The target was NAD(P)(+)--arginine ADP-ribosyltransferase from Rotaria.

Target sequence: MEKIIPLVPDVEQYVLLAKQNCNRNSSILSLDESAAIYLYTMPIGFVTRLNEALRAENRNALKSWFAFLKLFITALEKLPSCHIVVWRGVADDVGSAFVDNDVQIWWSVNSCSRALNVVEVYLGDKGTVFAIDAVNGKDVSAFSVFKEEQEVILMPGSRFCVKSKSLNFRNSLFIVHLEEESSSAENKKG

Starting minibinder: MSEEQKKFLSDYEPFFPAFPSKRAKNAFLRAKNAKTLEEFRAAHKEFMKAETGSKFGGVDDDN

Folding the sequences together gives this model.
């Protein structure tokens, strides 16, 4: 059993809860792998703290996450890659800075949804909506605490080309269309 | 207490100490203490907005 340095307050109780409640019916993932995804999806600030550690230059904070990340990334890599449109929103007007044909590299773990209405729940009238043609999306909804969020994870280091940007006049909402770049460049037909 | 409210509490109360924002915590408490179904549903919506936004790239508001 791996010892986990406290990554979130009282993380040990949530690890036990994840092992108790995760999807045990997968032929692809081990119990620990399924529990790692379940833990990631819990409403305990895990996503925020993980991504802060990934963006930080603090090597000690990231070292605390290595065991979880190895398990979590291994689990995601075992899941099939999905070629699907996914949605992500941010409350900020960051969409104004995007330029057509630029490449974006997203170094953190990015949770997206297959359901646009999930984004609409939290975003409201303002912000930026990313419409993403994913190539290597990892659908984790069967392993999630919140199956109705239809969560798809984009792997750290994923590359995206900006295809277009528009502004919805009625809602002050930027819509940025991204296309994930294939590592093998096999995306000539949709 | 409505069945909708009972299910909400059963699903989320175990996570309450670790909810990632004050907005999520306050919305949960309003949902738990709601006197009408309308109050519950309004608070439930705010809870899901705060929690879903925290995960999917919304602004995390700790105020």
């Amino acid at each position: 059993m791996e010892k986990i340095i406290p990554l979130v307050p009282d993380v040990e109780q949530y690890v036990l809860l994840a092992k108790q409640n995760c999807n045990r019916n997968s032929s692809i993932l081990s119990l620990d792998e399924s529990a790692a995804i379940y833990l990631y999806t819990m409403p305990i600030g895990f996503v925020t703290r993980l991504n802060e550690a990934l963006r930080a230059e603090n090597r000690n904070a990231l070292k605390s996450w290595f065991a979880f990340l190895k398990l979590f990334i291994t689990a995601l890599e075992k899941l099939p890659s999905c070629h699907i449109v996914v949605w992500r929103g941010v409350a900020d007007d960051v969409g104004s800075a995007f330029v057509d044909n630029d490449v974006q590299i997203w170094w953190s773990v990015n949770s997206c949804s297959r359901a646009l209405n999930v984004v609409e729940v939290y975003l409201g009238d303002k912000g930026t909506v990313f419409a993403i043609d994913a190539v290597n999306g990892k659908d984790v909804s069967a392993f999630s605490v919140f199956k109705e969020e239809q969560e798809v994870i984009l792997m750290p280091g994923s590359r995206f080309c900006v295809k277009s940007k528009s502004l919805n006049f009625r809602n002050s909402l930027f819509i940025v269309h991204l296309e994930e770049e294939s590592s093998s460049a096999e995306n000539k037909k949709g | 207490m409505s069945e909708e409210q009972k299910k909400f509490l059963s699903d989320y109360e175990p996570f309450f100490p670790a909810f990632p924002s004050k907005r999520a915590k306050n919305a949960f408490l309003r949902a738990k203490n709601a006197k009408t179904l309308e109050e519950f549903r309004a608070a439930h919506k705010e809870f899901m907005k705060a929690e879903t936004g925290s995960k999917f790239g919304g602004v995390d508001d700790d105020n």

All structures and effects on binding were computed rather than measured.

The first design made the swap Glu51Asp in the binder's third helix, where the glutamate only grazed target Pro43 and Phe146. The predicted interface was about as good as that of the starting binder, which remained the template. The aspartate lay marginally against target Thr48, and a few contacts shifted elsewhere. Neither acid was closely engaged, which may explain why its length mattered little.

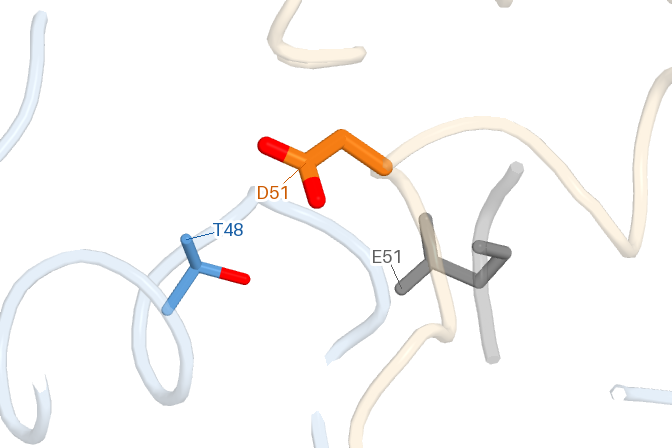
Glu51Asp is shown near target Thr48, with the old side chain gray, the new one orange and the target blue. Here and below, any dashes link polar atoms that lie close in one sampled model; the text goes by what most predictions agree on, which may be fewer bonds.

Phe15Ala removed a ring in the first helix that rested against target Tyr14, Met42, Pro43 and Ile44. Predicted binding suffered greatly, and the template was kept. The altered binder could not be placed reliably on the target. A methyl group probably could not cover the broad nonpolar patch that the ring had occupied.

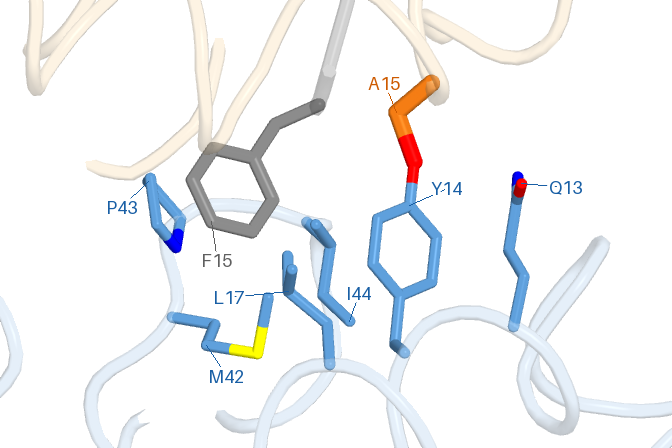
Phe15Ala is shown among target Tyr14, Leu17, Met42, Pro43 and Ile44.

The next design combined Ala18Glu, Phe19Asn and Lys55Arg. Ala18 had touched target Tyr14 and Ile44, and Phe19, in the adjoining loop, target Pro43. Lys55, in the third helix, had lain against target Thr41 and Ser111, hydrogen-bonded to the Thr41 backbone and formed salt bridges with Glu149 and Glu151. With these swaps, recognition of the target was expected to deteriorate, and none was retained. No dependable pose emerged. Polar groups may have suited the nonpolar patch poorly, or arginine may have fitted less well than lysine.

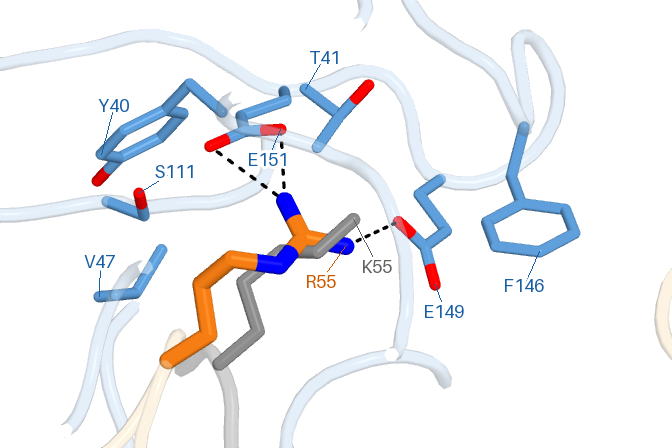
Lys55Arg is shown with target Thr41, Ser111, Glu149 and Glu151.

Met48Gly removed a third-helix side chain that brushed target Val121, Phe146 and Glu149. Computed affinity turned out essentially unchanged, and the template stood. Glycine kept only a faint contact with target Val121, and the methionine had apparently contributed little in this pose.

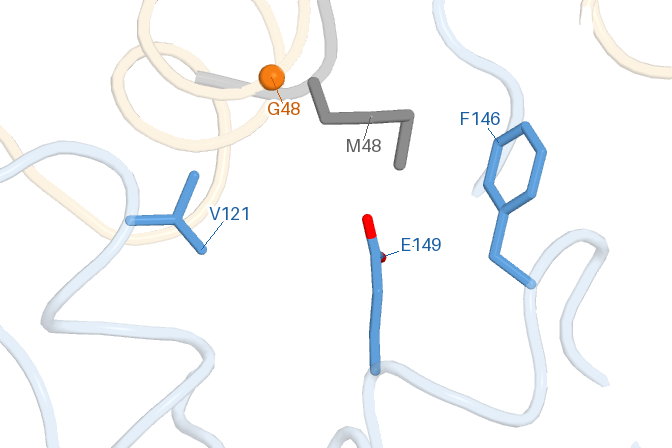
Met48Gly is shown beside target Val121, Phe146 and Glu149.

Phe56Leu altered a third-helix residue that nestled among target Ser111, Cys112, Ser113, Val118, Tyr122, Glu149 and Glu151, its backbone hydrogen-bonded to Tyr122. Carrying leucine, the design was predicted to bind more weakly than the template and was set aside. Leucine still met target Ser111, Cys112, Tyr122 and Glu149, but lost the remaining packing and the hydrogen bond. The site seemed to need the reach and flat shape of a ring as well as hydrophobicity.

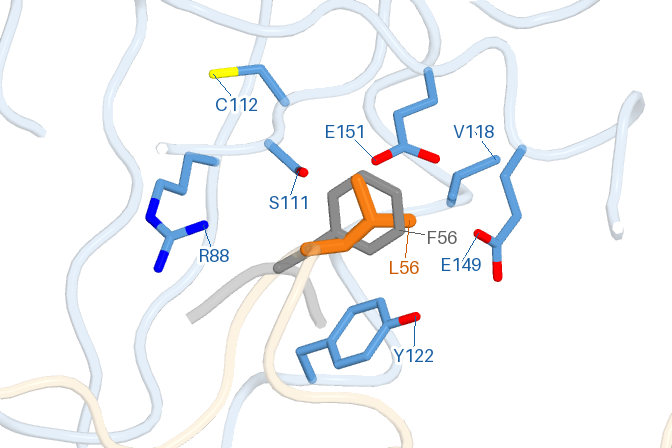
Phe56Leu is shown among target Ser111, Cys112, Val118, Tyr122 and Glu149.

Pro17Met replaced a first-helix residue in glancing contact with target Tyr14. The modelled complex was less stable, so proline stayed. Methionine touched the tyrosine just as lightly, while binder Lys49 lost its packing, and Phe56 its backbone hydrogen bond, with target Tyr122. The local contacts did not explain the result, though the distant losses hinted at a change in seating.

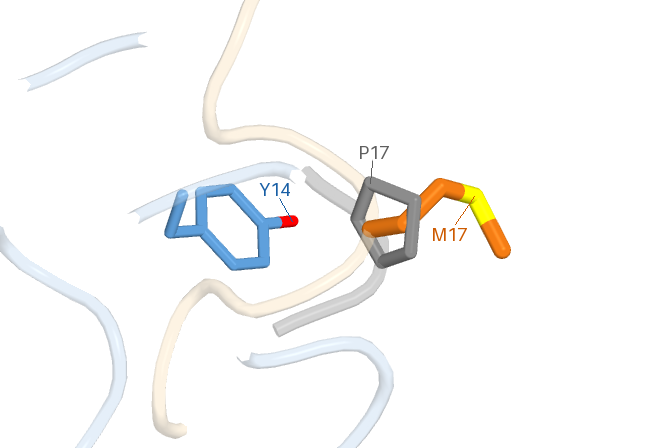
Pro17Met is shown next to target Tyr14.

Thr52Ile changed a third-helix residue that leaned on target Tyr122 and hydrogen-bonded to Glu149. The predicted interface was better, and this design became the template. Isoleucine gave up the hydrogen bond and packed against both Val121 and Tyr122 of the target. Covering these nonpolar side chains was probably worth more than a polar bond for which water could compete.

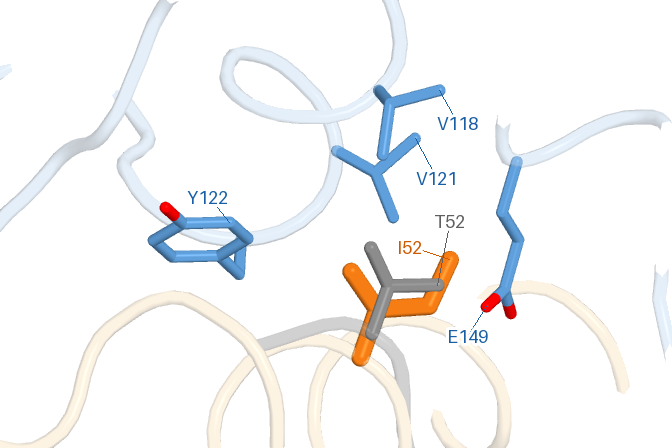
Thr52Ile is shown with target Val118, Val121, Tyr122 and Glu149.

Met48Thr, Lys49Trp and Asp61Trp came together. Met48 had skimmed target Val121, Lys49 had rested on target Tyr122, and Asp61, in the binder's tail, had brushed target Arg55 and Ser108. Binding suffered in the prediction, and the swaps were dropped. Thr48 of the binder packed against target Val121, Trp49 stayed on Tyr122, and Trp61 reached target Val90, Phe98, Trp106 and Phe130. Binder Asp60 also gained polar bonds to target Arg88 and Ser108. These additions left the decline unexplained, and showed that a more extensive interface need not be a more favorable one.

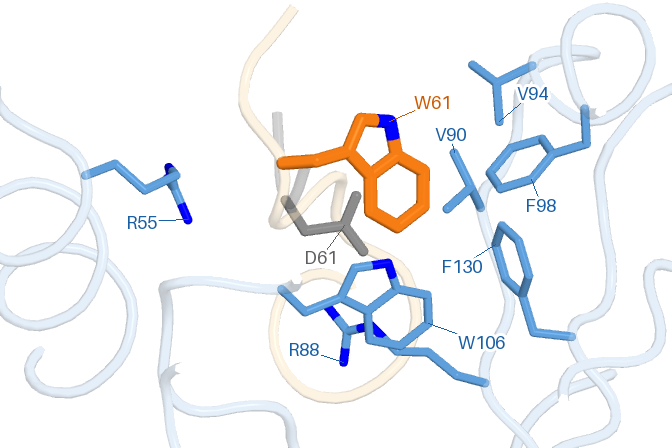
Asp61Trp is shown with target Arg55, Val90, Phe98, Trp106 and Phe130.

Another design joined Phe15Leu, Lys55Tyr and Gly57Asn. In the template, Phe15 covered target Tyr14, Leu17, Met42, Pro43, Ile44 and Val145. Lys55 bonded to target Thr41 and Glu149, and Gly57 lay lightly against target Gly89, Val90 and Tyr122. Recognition was predicted to deteriorate sharply, leaving the template in place. The pose was too uncertain to yield contacts. Loss of the Phe15 ring was a plausible cause, given the alanine result, but the other swaps could have contributed.

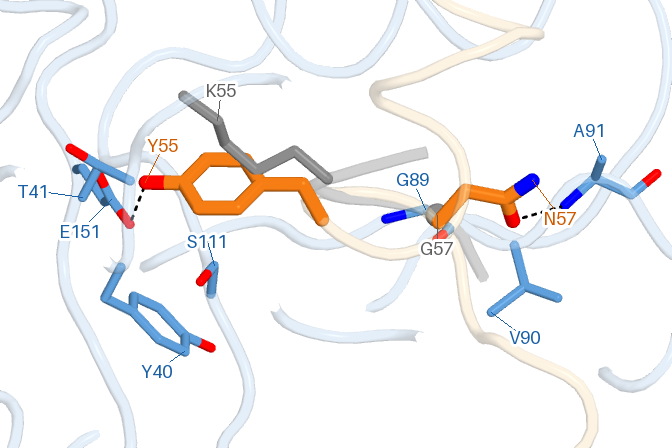
Lys55Tyr and Gly57Asn are shown with target Tyr40, Thr41, Gly89, Val90 and Glu151.

Lys49Arg, Glu51Lys and Lys55Glu rearranged the charged groups of the third helix. Lys49 had touched target Tyr122, Glu51 had sat on target Pro43 near the like charge of Glu149, and Lys55 had engaged target Thr41 and Glu149. Predicted affinity turned out lower, and the design was not kept. Arg49 added a hydrogen bond to the backbone of target Tyr122, and Lys51 paired with target Glu149. Glu55, however, lost the lysine's bonds and faced that same acid, while binder Phe56 lost a backbone hydrogen bond to target Arg88. The cost at position 55 probably outweighed the gains.

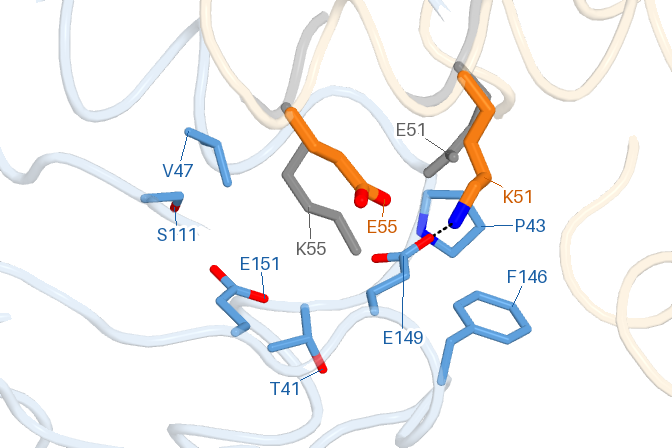
Lys55Glu and Glu51Lys are shown with target Thr41, Pro43, Glu149 and Glu151.

Pro17Trp, Ala18Val and Lys49Phe were then tried. Pro17 had grazed target Tyr14, Ala18 had fitted against target Tyr14 and Ile44, and Lys49 had lain on target Tyr122. Carrying these swaps, the design was predicted to be a far weaker binder, and the template was retained. No trustworthy arrangement of the complex was found. Added bulk at positions 17 and 18 may have crowded target Tyr14, although no swap was isolated.

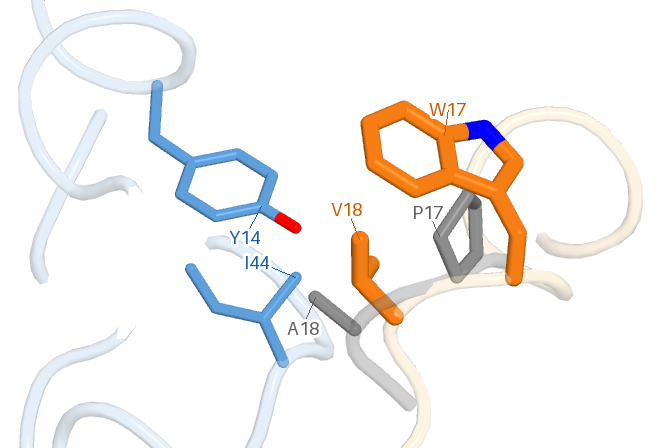
Ala18Val and Pro17Trp are shown beside target Tyr14 and Ile44.

Val59Gln changed a tail residue that scarcely reached target Val90. The modelled complex was about equally stable, and valine stayed. Glutamine made only passing contact with target Arg88 and Asn110, consistent with a peripheral position that accepted either kind of side chain.

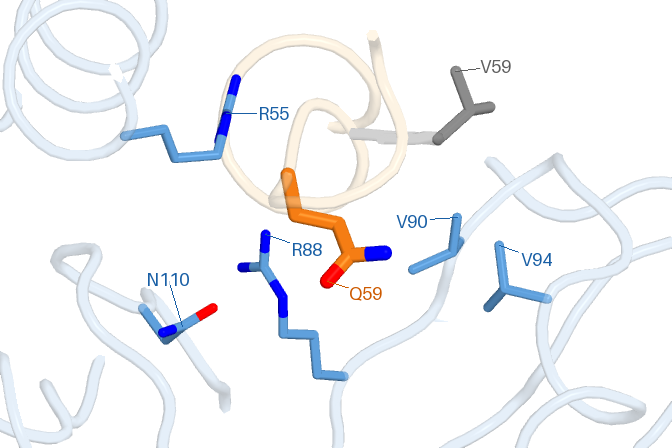
Val59Gln is shown near target Arg88, Val90 and Asn110.

Tyr12Ile was combined with Lys49Trp and Asp60Glu. Tyr12, in the first helix, had packed against target Pro43 and Phe146, Lys49 had met target Tyr122, and Asp60 had no lasting partner. The predicted interface was roughly equal to that of the template, which was kept. Ile12 held on to target Phe146 alone, Trp49 moved to target Val121, and Glu60 remained unengaged. Binder Phe47 and Met48 gained packing on target Phe146, perhaps offsetting the lost contacts with Pro43 and the lost hydrogen bond from binder Lys55 to target Thr41.

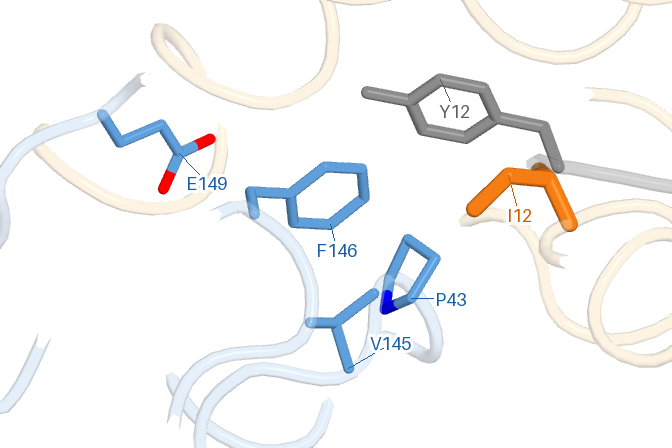
Tyr12Ile is shown with target Pro43, Val145, Phe146 and Glu149.

Tyr12Ile appeared again, now with Pro17Lys and Asn63Asp. Tyr12 had rested on target Pro43 and Phe146, while Pro17 and the terminal Asn63 had brushed target Tyr14 and Trp106, respectively. Predicted binding improved, and all three swaps entered the template. Ile12 touched target Phe146, but neither Lys17 nor Asp63 had a stable partner. The binder shifted, bringing Phe47 and Met48 onto target Phe146 and Met48 onto Glu148, while Phe15 left target Val145 and Lys55 lost its hydrogen bond to target Thr41. The preceding design had gained the same packing without benefit, so the difference probably lay in the accompanying swaps, for reasons the contacts did not reveal.

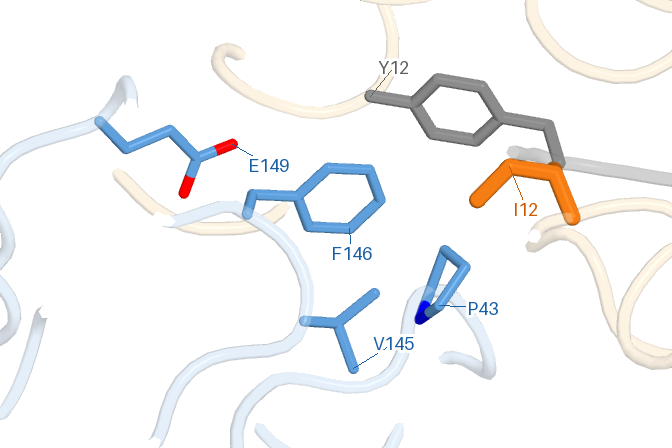
Tyr12Ile is shown in this design beside target Pro43, Val145 and Phe146.

Ile12Tyr, Ala18Gly and Lys55His followed. Ile12 had touched target Phe146, and Ala18 target Tyr14 and Ile44. Lys55 had lain on target Ser111 and formed salt bridges with Glu149 and Glu151. Recognition was expected to improve, and this design became the template.

The restored Tyr12 regained target Pro43, and the Gly18 backbone hydrogen-bonded to target Tyr14. His55 packed among target Tyr40, Thr41, Val47 and Glu151 and hydrogen-bonded to Glu151. Binder Ser54 gained a hydrogen bond to target Thr48, while binder Phe19, Phe47 and Met48 lost packing. Glycine may have allowed a closer approach, and histidine seemed to offer both a packing surface and a polar partner, but the gain belonged to the three swaps jointly.

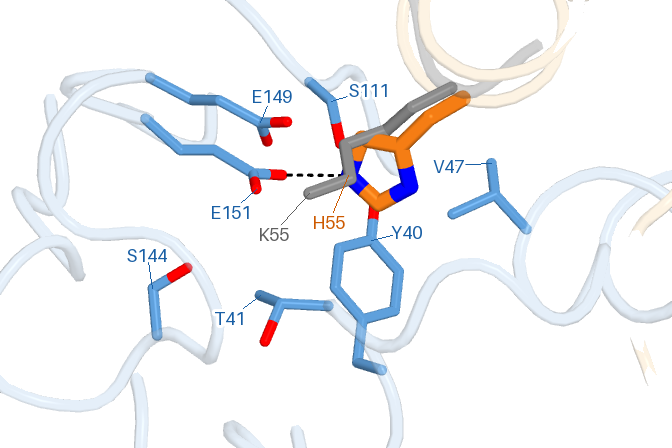
Lys55His is shown among target Tyr40, Thr41, Val47, Glu149 and Glu151.

Phe19Met, His55Leu and Val59Ala were made together. Phe19 had skimmed target Pro43 and Ile44, Val59 had grazed target Ala91, and His55 had occupied the site between target Tyr40 and Glu151. Computed affinity turned out lower, and the template stood. Met19 only brushed target Pro43, and Ala59 had no regular contact. Leu55 packed against target Tyr40, Thr41, Val47, Ser111 and Phe146 but could not hydrogen-bond to Glu151, and the bond from binder Ser54 to target Thr48 also disappeared. Packing alone was probably insufficient at position 55, though the other swaps may have shared in the loss.

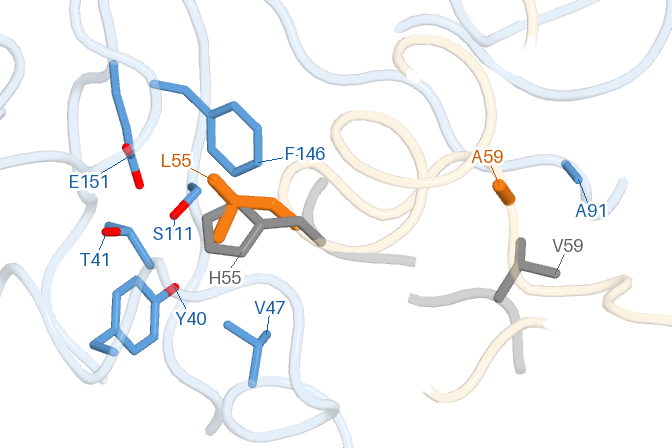
His55Leu and Val59Ala are shown with target Tyr40, Thr41, Val47, Ala91 and Glu151.

The best design overall carried Pro17Lys, Ala18Gly, Thr52Ile, Lys55His and Asn63Asp. It was predicted to bind far better than the starting binder, and its interface was modelled with confidence.

Final sequence: MSEEQKKFLSDYEPFFKGFPSKRAKNAFLRAKNAKTLEEFRAAHKEFMKAEIGSHFGGVDDDD

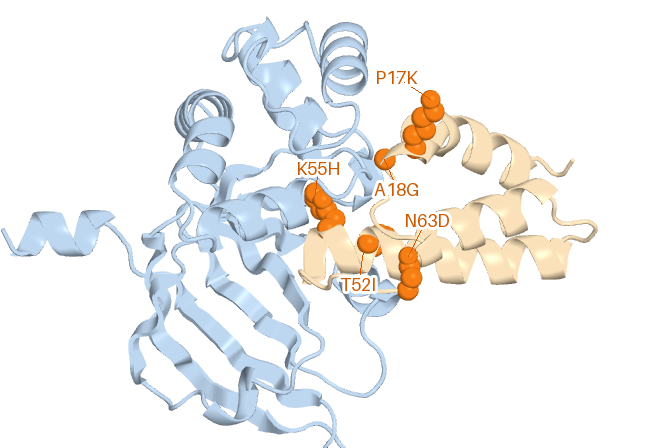
The whole final complex is shown with the target pale blue, the binder pale orange and the side chains that differ from the start as orange spheres.

The predictions favored a binder anchored by two aromatic rings: Phe15 on the nonpolar patch around target Tyr14, Met42, Pro43 and Ile44, and Phe56 in the site lined by target Ser111, Val118 and Tyr122. A smaller side chain at either position was enough to weaken predicted binding. Position 52 did better with nonpolar isoleucine against target Val121 and Tyr122 than with threonine. On the less direct evidence of combined swaps, the predictions also favored a very small residue at position 18 and, at position 55, a side chain such as histidine that could both pack and donate a hydrogen bond to the target's acids. Tyr12 spanned target Pro43 and Phe146, although isoleucine was tolerated there.

Designs with an acid or a purely nonpolar residue at position 55, or with more bulk at position 18, were disfavored, as was methionine at position 17. Single swaps at binder positions 48, 51 and 59 made little predicted difference, and the design that added extensive contacts through the tail brought no advantage.